The target is ThiS from Hydrogenophaga, a small sulfur carrier protein of thiamine biosynthesis. Its site consists of largely hydrophobic side chains on beta strands, together with the neighboring loops and helical turns.

Target sequence: MLQFNDITLPCPEGLTLAALLEAQEVDANQIATAVNGEFVPRALRAQTWLAAGDTVLTFQAIVGG

The starting design is a helical minibinder of 81 residues: SRQERIAAQIVNNFLRTYLRRKKLKAAIIAAPGPFSDREILERALKLSLGIIKEFLLQRGVSEKAIQQALAEFEKLFRAAN

Structure prediction before any mutation:
Amino acid sequence: MLQFNDITLPCPEGLTLAALLEAQEVDANQIATAVNGEFVPRALRAQTWLAAGDTVLTFQAIVGG
Amino acid sequence: SRQERIAAQIVNNFLRTYLRRKKLKAAIIAAPGPFSDREILERALKLSLGIIKEFLLQRGVSEKAIQQALAEFEKLFRAAN
């Protein structure tokens, strides 16, 4: 199980941060993310593997043109 | 000056949205601890700088304007603490 914001979710083998965001249907281009307290750049989300016990937090970007 | 206005807007909105640090504190205590209050603040600053930089890069803000905005944010963050 992993923590995604306030939600506890399954952590299947091989789950990446990019895949998690897609499964949760968030607008990935409108957020920044941290895993276990460390900022994870957008370019590295597909290479950031998650494990049971991990905590993922999202931070909303300001909407603009 | 367009880039400077965009950078100021992003910094100010981030401050107003996350100044209470509830979500920033939650991110820090997810990391291996324990941490002192001072360490929590330093980690919150580091995380905030990374997030703000990513938002500025997304808007096409120049590296020079990014560094100016990050320096201003750090100054304001430290003044609040």
């Amino acid at each position: 199980m992993l923590q995604f914001n306030d939600i506890t979710l399954p952590c299947p083998e091989g789950l990446t941060l990019a895949a998690l965001l897609e499964a949760q249907e968030v607008d990935a281009n409108q957020i920044a993310t941290a895993v276990n307290g460390e900022f994870v750049p957008r370019a590295l989300r597909a290479q950031t593997w998650l494990a049971a016990g991990d905590t993922v937090l999202t931070f909303q970007a300001i909407v603009g043109g | 000056s367009r880039q400077e206005r965009i950078a100021a807007q992003i910094v100010n909105n981030f401050l107003r949205t996350y100044l209470r640090r509830k979500k920033l504190k939650a991110a820090i205590i997810a990391a291996p601890g324990p941490f002192s209050d001072r360490e929590i603040l330093e980690r919150a600053l580091k995380l905030s700088l990374g997030i703000i930089k990513e938002f500025l890069l997304q808007r096409g803000v120049s590296e020079k304007a990014i560094q100016q905005a990050l320096a201003e944010f750090e100054k304001l963050f430290r003044a609040a603490n």

All structures and binding outcomes here are computed predictions, and none has been measured.

At the start, the binder's first helix sets Tyr18, Lys23 and Leu24 against target Phe59. Its second helix lays Leu47, Ile51 and Phe55 across target Ala32, Ala34 and Phe39, while binder Glu54 and Gln58 meet target Arg42. Each candidate is built on the best design so far, called the reference, and compared with it.

The first candidate changes leucine 24 to arginine and arginine 59 to lysine. The predicted call is much weaker binding. In the reference, binder Leu24 rests on target Phe59, while binder Arg59 only grazes target Val63 and Gly64. The candidate has no reliable placement on the target. Putting a charge on a hydrophobic contact is the likelier cause, though the two substitutions are not separated.

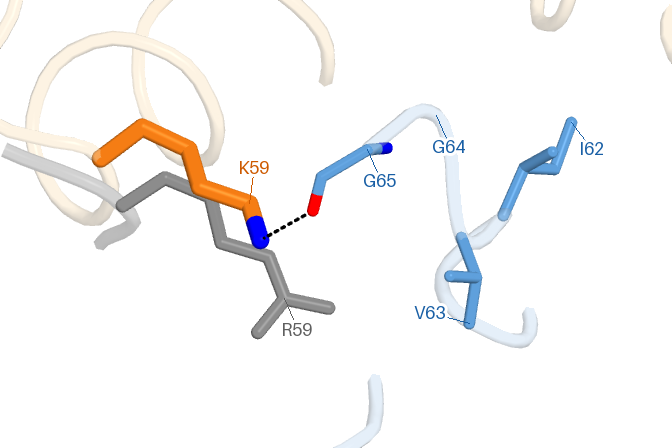
Arginine 59 to lysine near target Val63 and Gly64, with the old side chain gray, the new one orange and target residues blue. Here and below, any dashes link polar atoms that lie close in one sampled model; only those that persist from model to model count as bonds in the text.

The leucine 47 to threonine variant should bind far less tightly than the reference. Leu47, on the binder's second helix, covers target Ala34 and Phe39, and with threonine no convincing complex forms. A shorter, more polar side chain probably cannot fill that hydrophobic space.

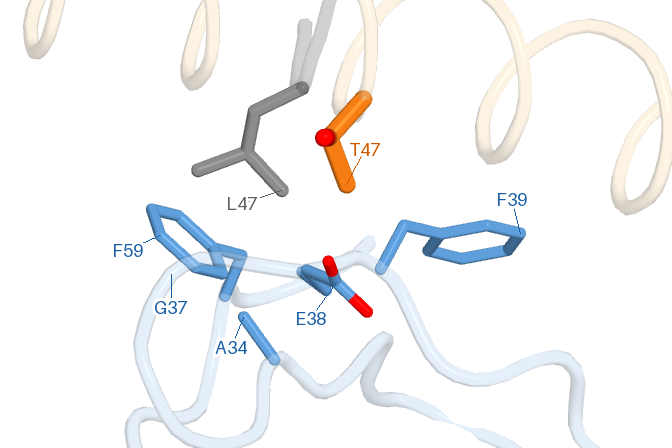
Leucine 47 to threonine, overlaid on the reference pose, near target Ala34 and Phe39.

With lysine 23 changed to serine, predicted binding is sharply reduced. Binder Lys23 lies along target Leu57 and Phe59 and hydrogen bonds to the backbone of target Thr58. The serine version cannot be placed with confidence, plausibly because it lacks the long aliphatic stem that lets lysine reach this strand.

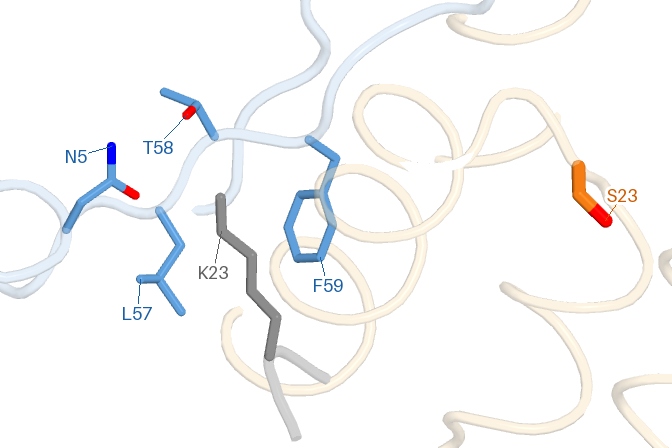
Lysine 23 to serine, overlaid on the reference pose, beside target Leu57, Thr58 and Phe59.

In the variant with tyrosine 18 to phenylalanine and glutamate 54 to glutamine, modelled recognition of the target is far poorer. Binder Tyr18 contacts target Phe59 and hydrogen bonds to the backbone of target Gln60. Binder Glu54 lies against target Phe39 and holds target Arg42 through a salt bridge and a backbone hydrogen bond. The substitutions largely preserve shape but remove a hydroxyl and a charge, and either loss could explain why no dependable pose remains.

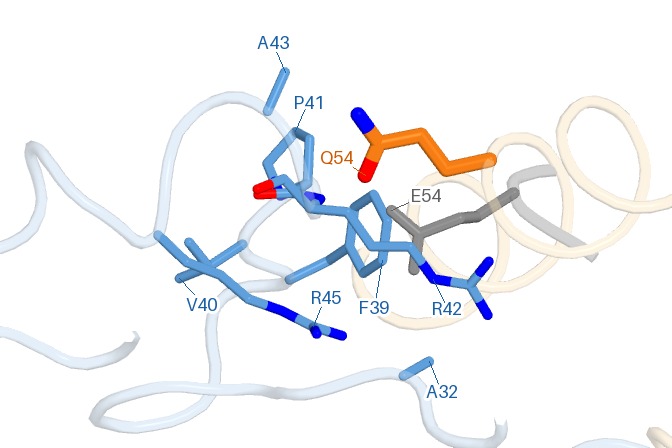
Glutamate 54 to glutamine, overlaid on the reference pose, near target Phe39 and Arg42.

Next is glycine 50 to asparagine, and the prediction is a large loss of binding. Binder Gly50 just brushes target Phe39, and the asparagine version finds no settled position. The likely reading is that having no side chain here lets the second helix approach the target's ring closely.

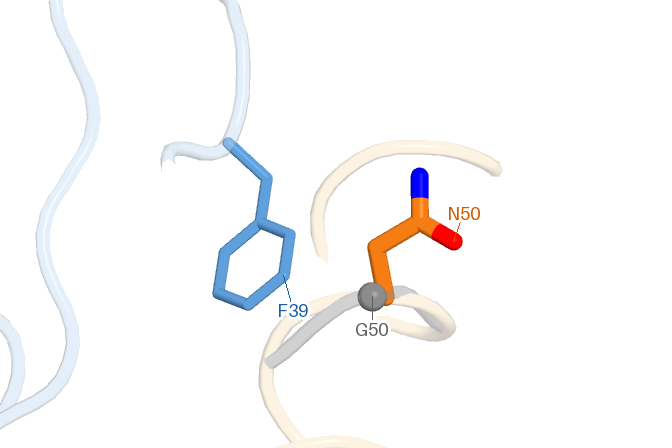
Glycine 50 to asparagine, overlaid on the reference pose, next to target Phe39.

The candidate with alanine 30 to arginine and proline 32 to glutamine is expected to bind more tightly. Binder Ala30 sits against target Asn36 and Thr55, whereas the arginine only skims target Gln3, Asn5 and Thr55. Binder position 32 has no steady contact in either form. Nearby, binder Ala31 gains contact with target Asn36, and binder Ala27 loses its backbone hydrogen bond to target Gly37. Removing proline may let the end of the first helix settle differently, but neither substitution can be credited alone. Both are carried into the new reference.

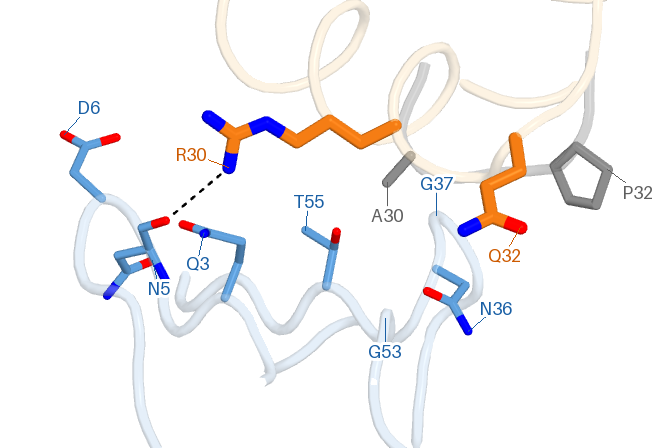
Alanine 30 to arginine and proline 32 to glutamine, near target Gln3, Asn5, Asn36 and Thr55.

With phenylalanine 55 changed to isoleucine, computed binding falls steeply. The binder's ring spans target Ile31, Ala32, Gln60 and Ala61, and without it the complex becomes uncertain. Isoleucine is also hydrophobic, so reach and a broad, flat shape seem to matter here.

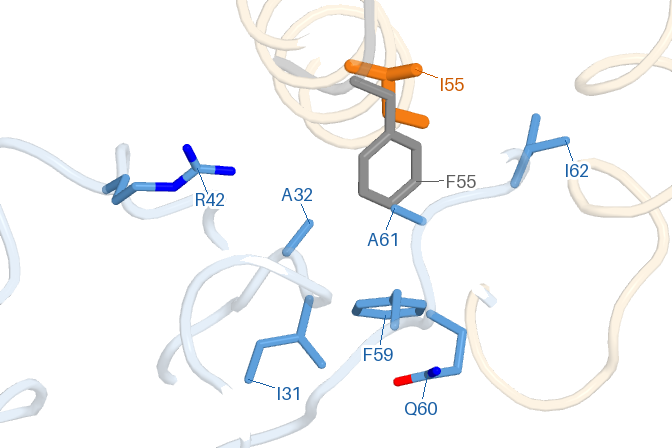
Phenylalanine 55 to isoleucine, among target Ile31, Ala32, Gln60 and Ala61.

In the tyrosine 18 to tryptophan variant, predicted recognition about equals that of the reference, which stays. Tryptophan keeps the contact with target Phe59 but drops the hydrogen bond to target Gln60. Binder Lys23 also loses its contact with target Leu57 and its bond to target Thr58. Those hydrogen bonds appear dispensable, at least when a larger ring is present.

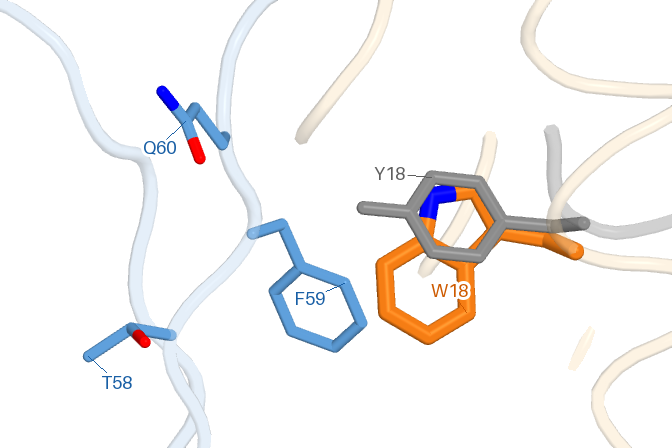
Tyrosine 18 to tryptophan, beside target Thr58, Phe59 and Gln60.

For arginine 30 to tyrosine together with glycine 50 to leucine, the predicted call is much weaker binding. Both original residues touch the target lightly, Arg30 around target Asn5 and Thr55, and Gly50 at target Phe39. No trustworthy pose emerges. Crowding at binder position 50 would fit the asparagine result, although the tyrosine may contribute.

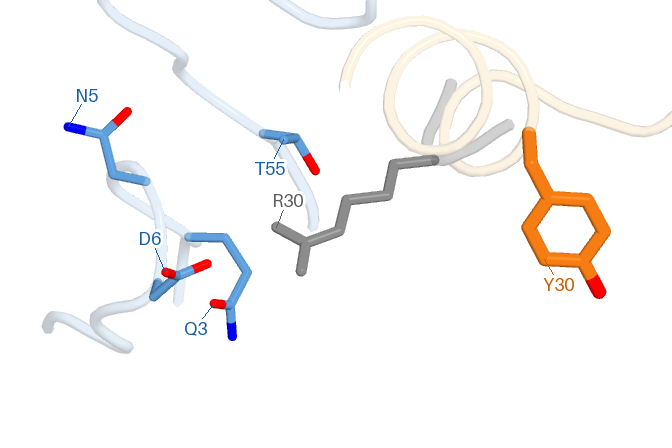
Arginine 30 to tyrosine, overlaid on the reference pose, near target Gln3, Asn5 and Thr55.

The lysine 25 to isoleucine variant is predicted to bind far more tightly, and it becomes the reference. Binder Lys25 has no stable contact, but isoleucine settles against target Phe59 and the pose shifts. Binder Phe14 and Thr17 now meet that same ring, and binder Arg21 hydrogen bonds to the backbone of target Thr58. In exchange, binder Tyr18 leaves target Phe59 and Gln60, and binder Lys23 leaves target Leu57. Replacing a charge with a hydrophobic side chain seems to let the first helix present a different surface, one that covers the target's phenylalanine better.

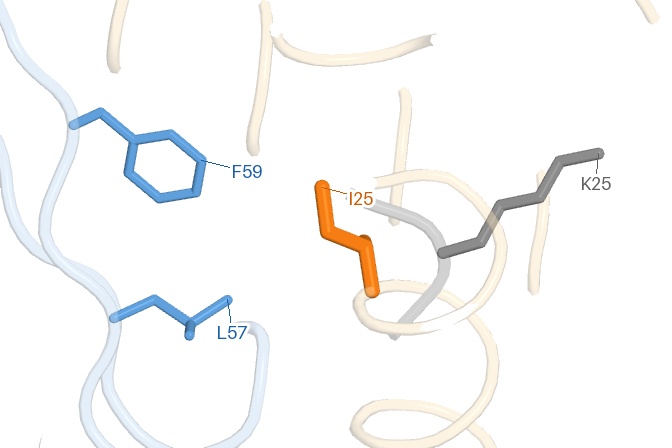
Lysine 25 to isoleucine, near target Leu57 and Phe59.

With isoleucine 29 changed to tryptophan, modelled binding is maintained. Binder Ile29 hardly reaches target Gly37, while tryptophan lies against both Gly37 and Glu38. Binder Leu24 gains contact with target Leu57 and binder Gln32 bonds to the backbone of target Asn36, but binder Ile25 comes off target Phe59. The gains and the loss may cancel, and the substitution is not kept.

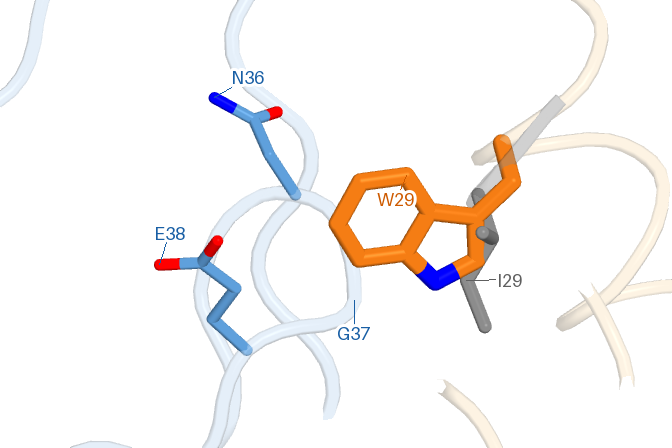
Isoleucine 29 to tryptophan, beside target Asn36, Gly37 and Glu38.

In the candidate with isoleucine 25 to methionine and glycine 50 to valine, predicted recognition is poorer. Methionine still reaches target Phe59, and valine now presses on target Phe39. However, binder Glu54 loses its packing and backbone hydrogen bond with target Arg42, and binder Arg21 slips off target Phe59. Valine may wedge the second helix away, consistent with the other replacements of Gly50, but a cost from methionine cannot be excluded.

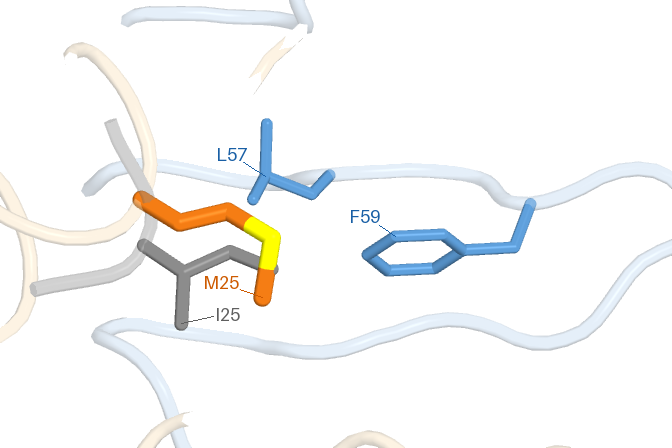
Isoleucine 25 to methionine, near target Leu57 and Phe59.

Glutamine 9 to leucine comes next, with essentially no predicted effect on binding. A glancing contact with target Gly65 gives way to an equally faint one with target Ile62. This part of the first helix is probably too peripheral to bury a leucine usefully, and the reference stands.

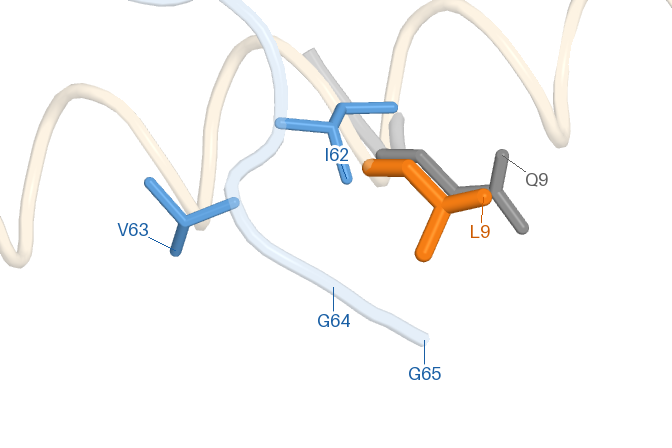
Glutamine 9 to leucine, near target Ile62 through Gly65.

The variant with arginine 21 to lysine and glutamine 67 to lysine is expected to bind about as well as the reference. Binder Lys21 lacks arginine's hydrogen bond to target Thr58 and only brushes target Phe59. Position 67, on the binder's third helix, makes no lasting contact either way. Neither substitution is carried forward.

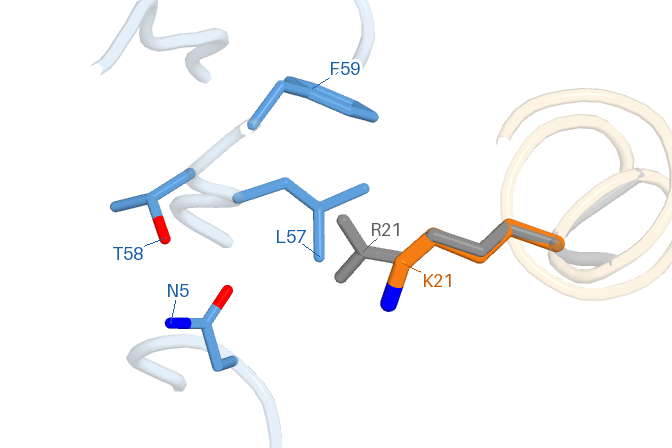
Arginine 21 to lysine, beside target Thr58 and Phe59.

With arginine 21 changed to asparagine, binding is again predicted to hold, and the reference is unchanged. Asparagine keeps neither the bond to target Thr58 nor the contact with target Phe59. This single substitution suggests that binder Arg21 adds little, however well placed it looks.

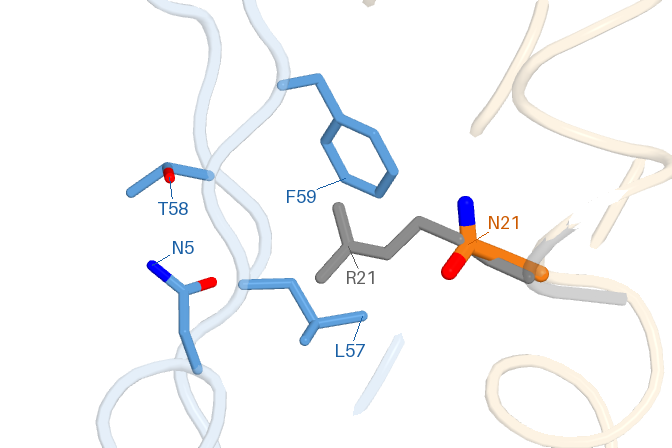
Arginine 21 to asparagine, beside target Thr58 and Phe59.

In the leucine 24 to tyrosine variant, computed recognition is level with the reference. In the current pose, binder Leu24 only grazes target Leu57. Tyrosine makes fuller contact there and hydrogen bonds to the backbone of target Asn5, while binder Arg21 loses contact with target Phe59. There is evidently room for a ring, but the added contacts bring no clear benefit, so leucine stays.

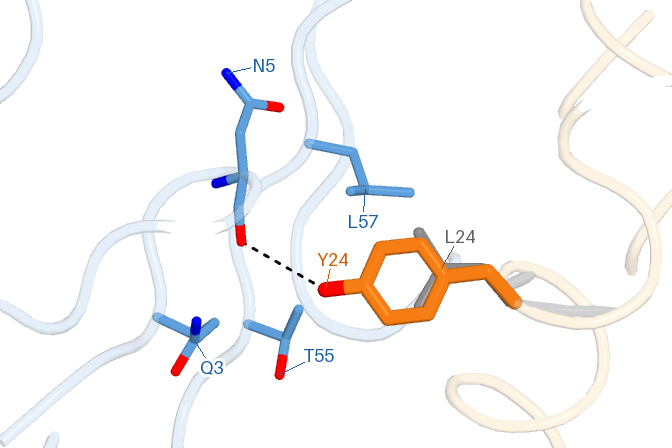
Leucine 24 to tyrosine, near target Asn5 and Leu57.

For arginine 21 to serine with glutamate 54 to tyrosine, the predicted call is reduced binding. Serine gives up the contacts with target Thr58 and Phe59. Tyrosine lies against target Ala32, Phe39 and Arg42, and binder Leu47 gains target Glu38. Yet the salt bridge and backbone hydrogen bond to target Arg42 disappear, as does the bond from binder Gln58 to that arginine. Since binder position 21 tolerates other substitutions, losing the glutamate is the more probable cause.

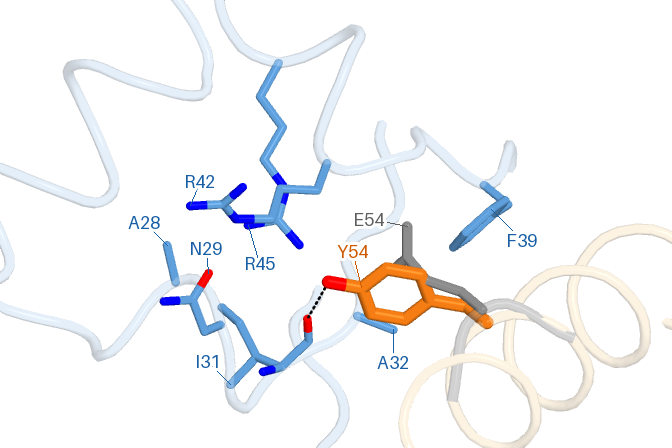
Glutamate 54 to tyrosine, among target Ala32, Phe39 and Arg42.

The best design overall carries lysine 25 to isoleucine, alanine 30 to arginine and proline 32 to glutamine. It ranks far above the start, and its predicted interface is confident.

Final sequence: SRQERIAAQIVNNFLRTYLRRKKLIAAIIRAQGPFSDREILERALKLSLGIIKEFLLQRGVSEKAIQQALAEFEKLFRAAN

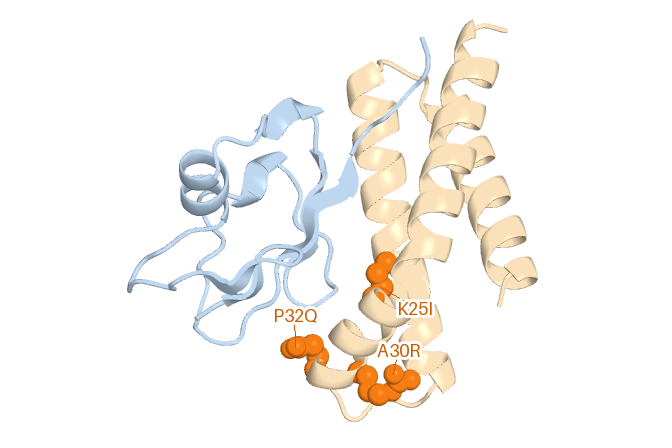
The whole final complex, with the target pale blue, the binder pale orange and side chains that differ from the start as orange spheres.

The predictions favor a binder that covers target Phe59 and Phe39 with mostly hydrophobic side chains. On the binder's first helix, that means isoleucine at position 25, joined by Phe14 and Thr17 around target Phe59, with binder Ile28 over target Asn36, Thr55 and Leu57. Binder Arg30 and Gln32 are favored as a pair. On the second helix, the interface rests on a leucine-sized hydrophobic residue at 47, Ile51 between the target's phenylalanines, and an aromatic ring at 55. Glutamate is the favored choice at binder position 54, where it engages target Arg42 alongside binder Gln58.

The predictions argue against adding a side chain at binder position 50, shrinking 47 or 55, or removing the charge at 54, although that last inference rests on paired substitutions. Serine at binder position 23 and probably arginine at 24 are also disfavored, at least in the starting pose. Binder positions 9, 21, 29 and 67 accept the substitutions tried with little apparent effect, so extra contacts there seem less valuable than preserving the fit over the target's two rings and the pairing with its Arg42.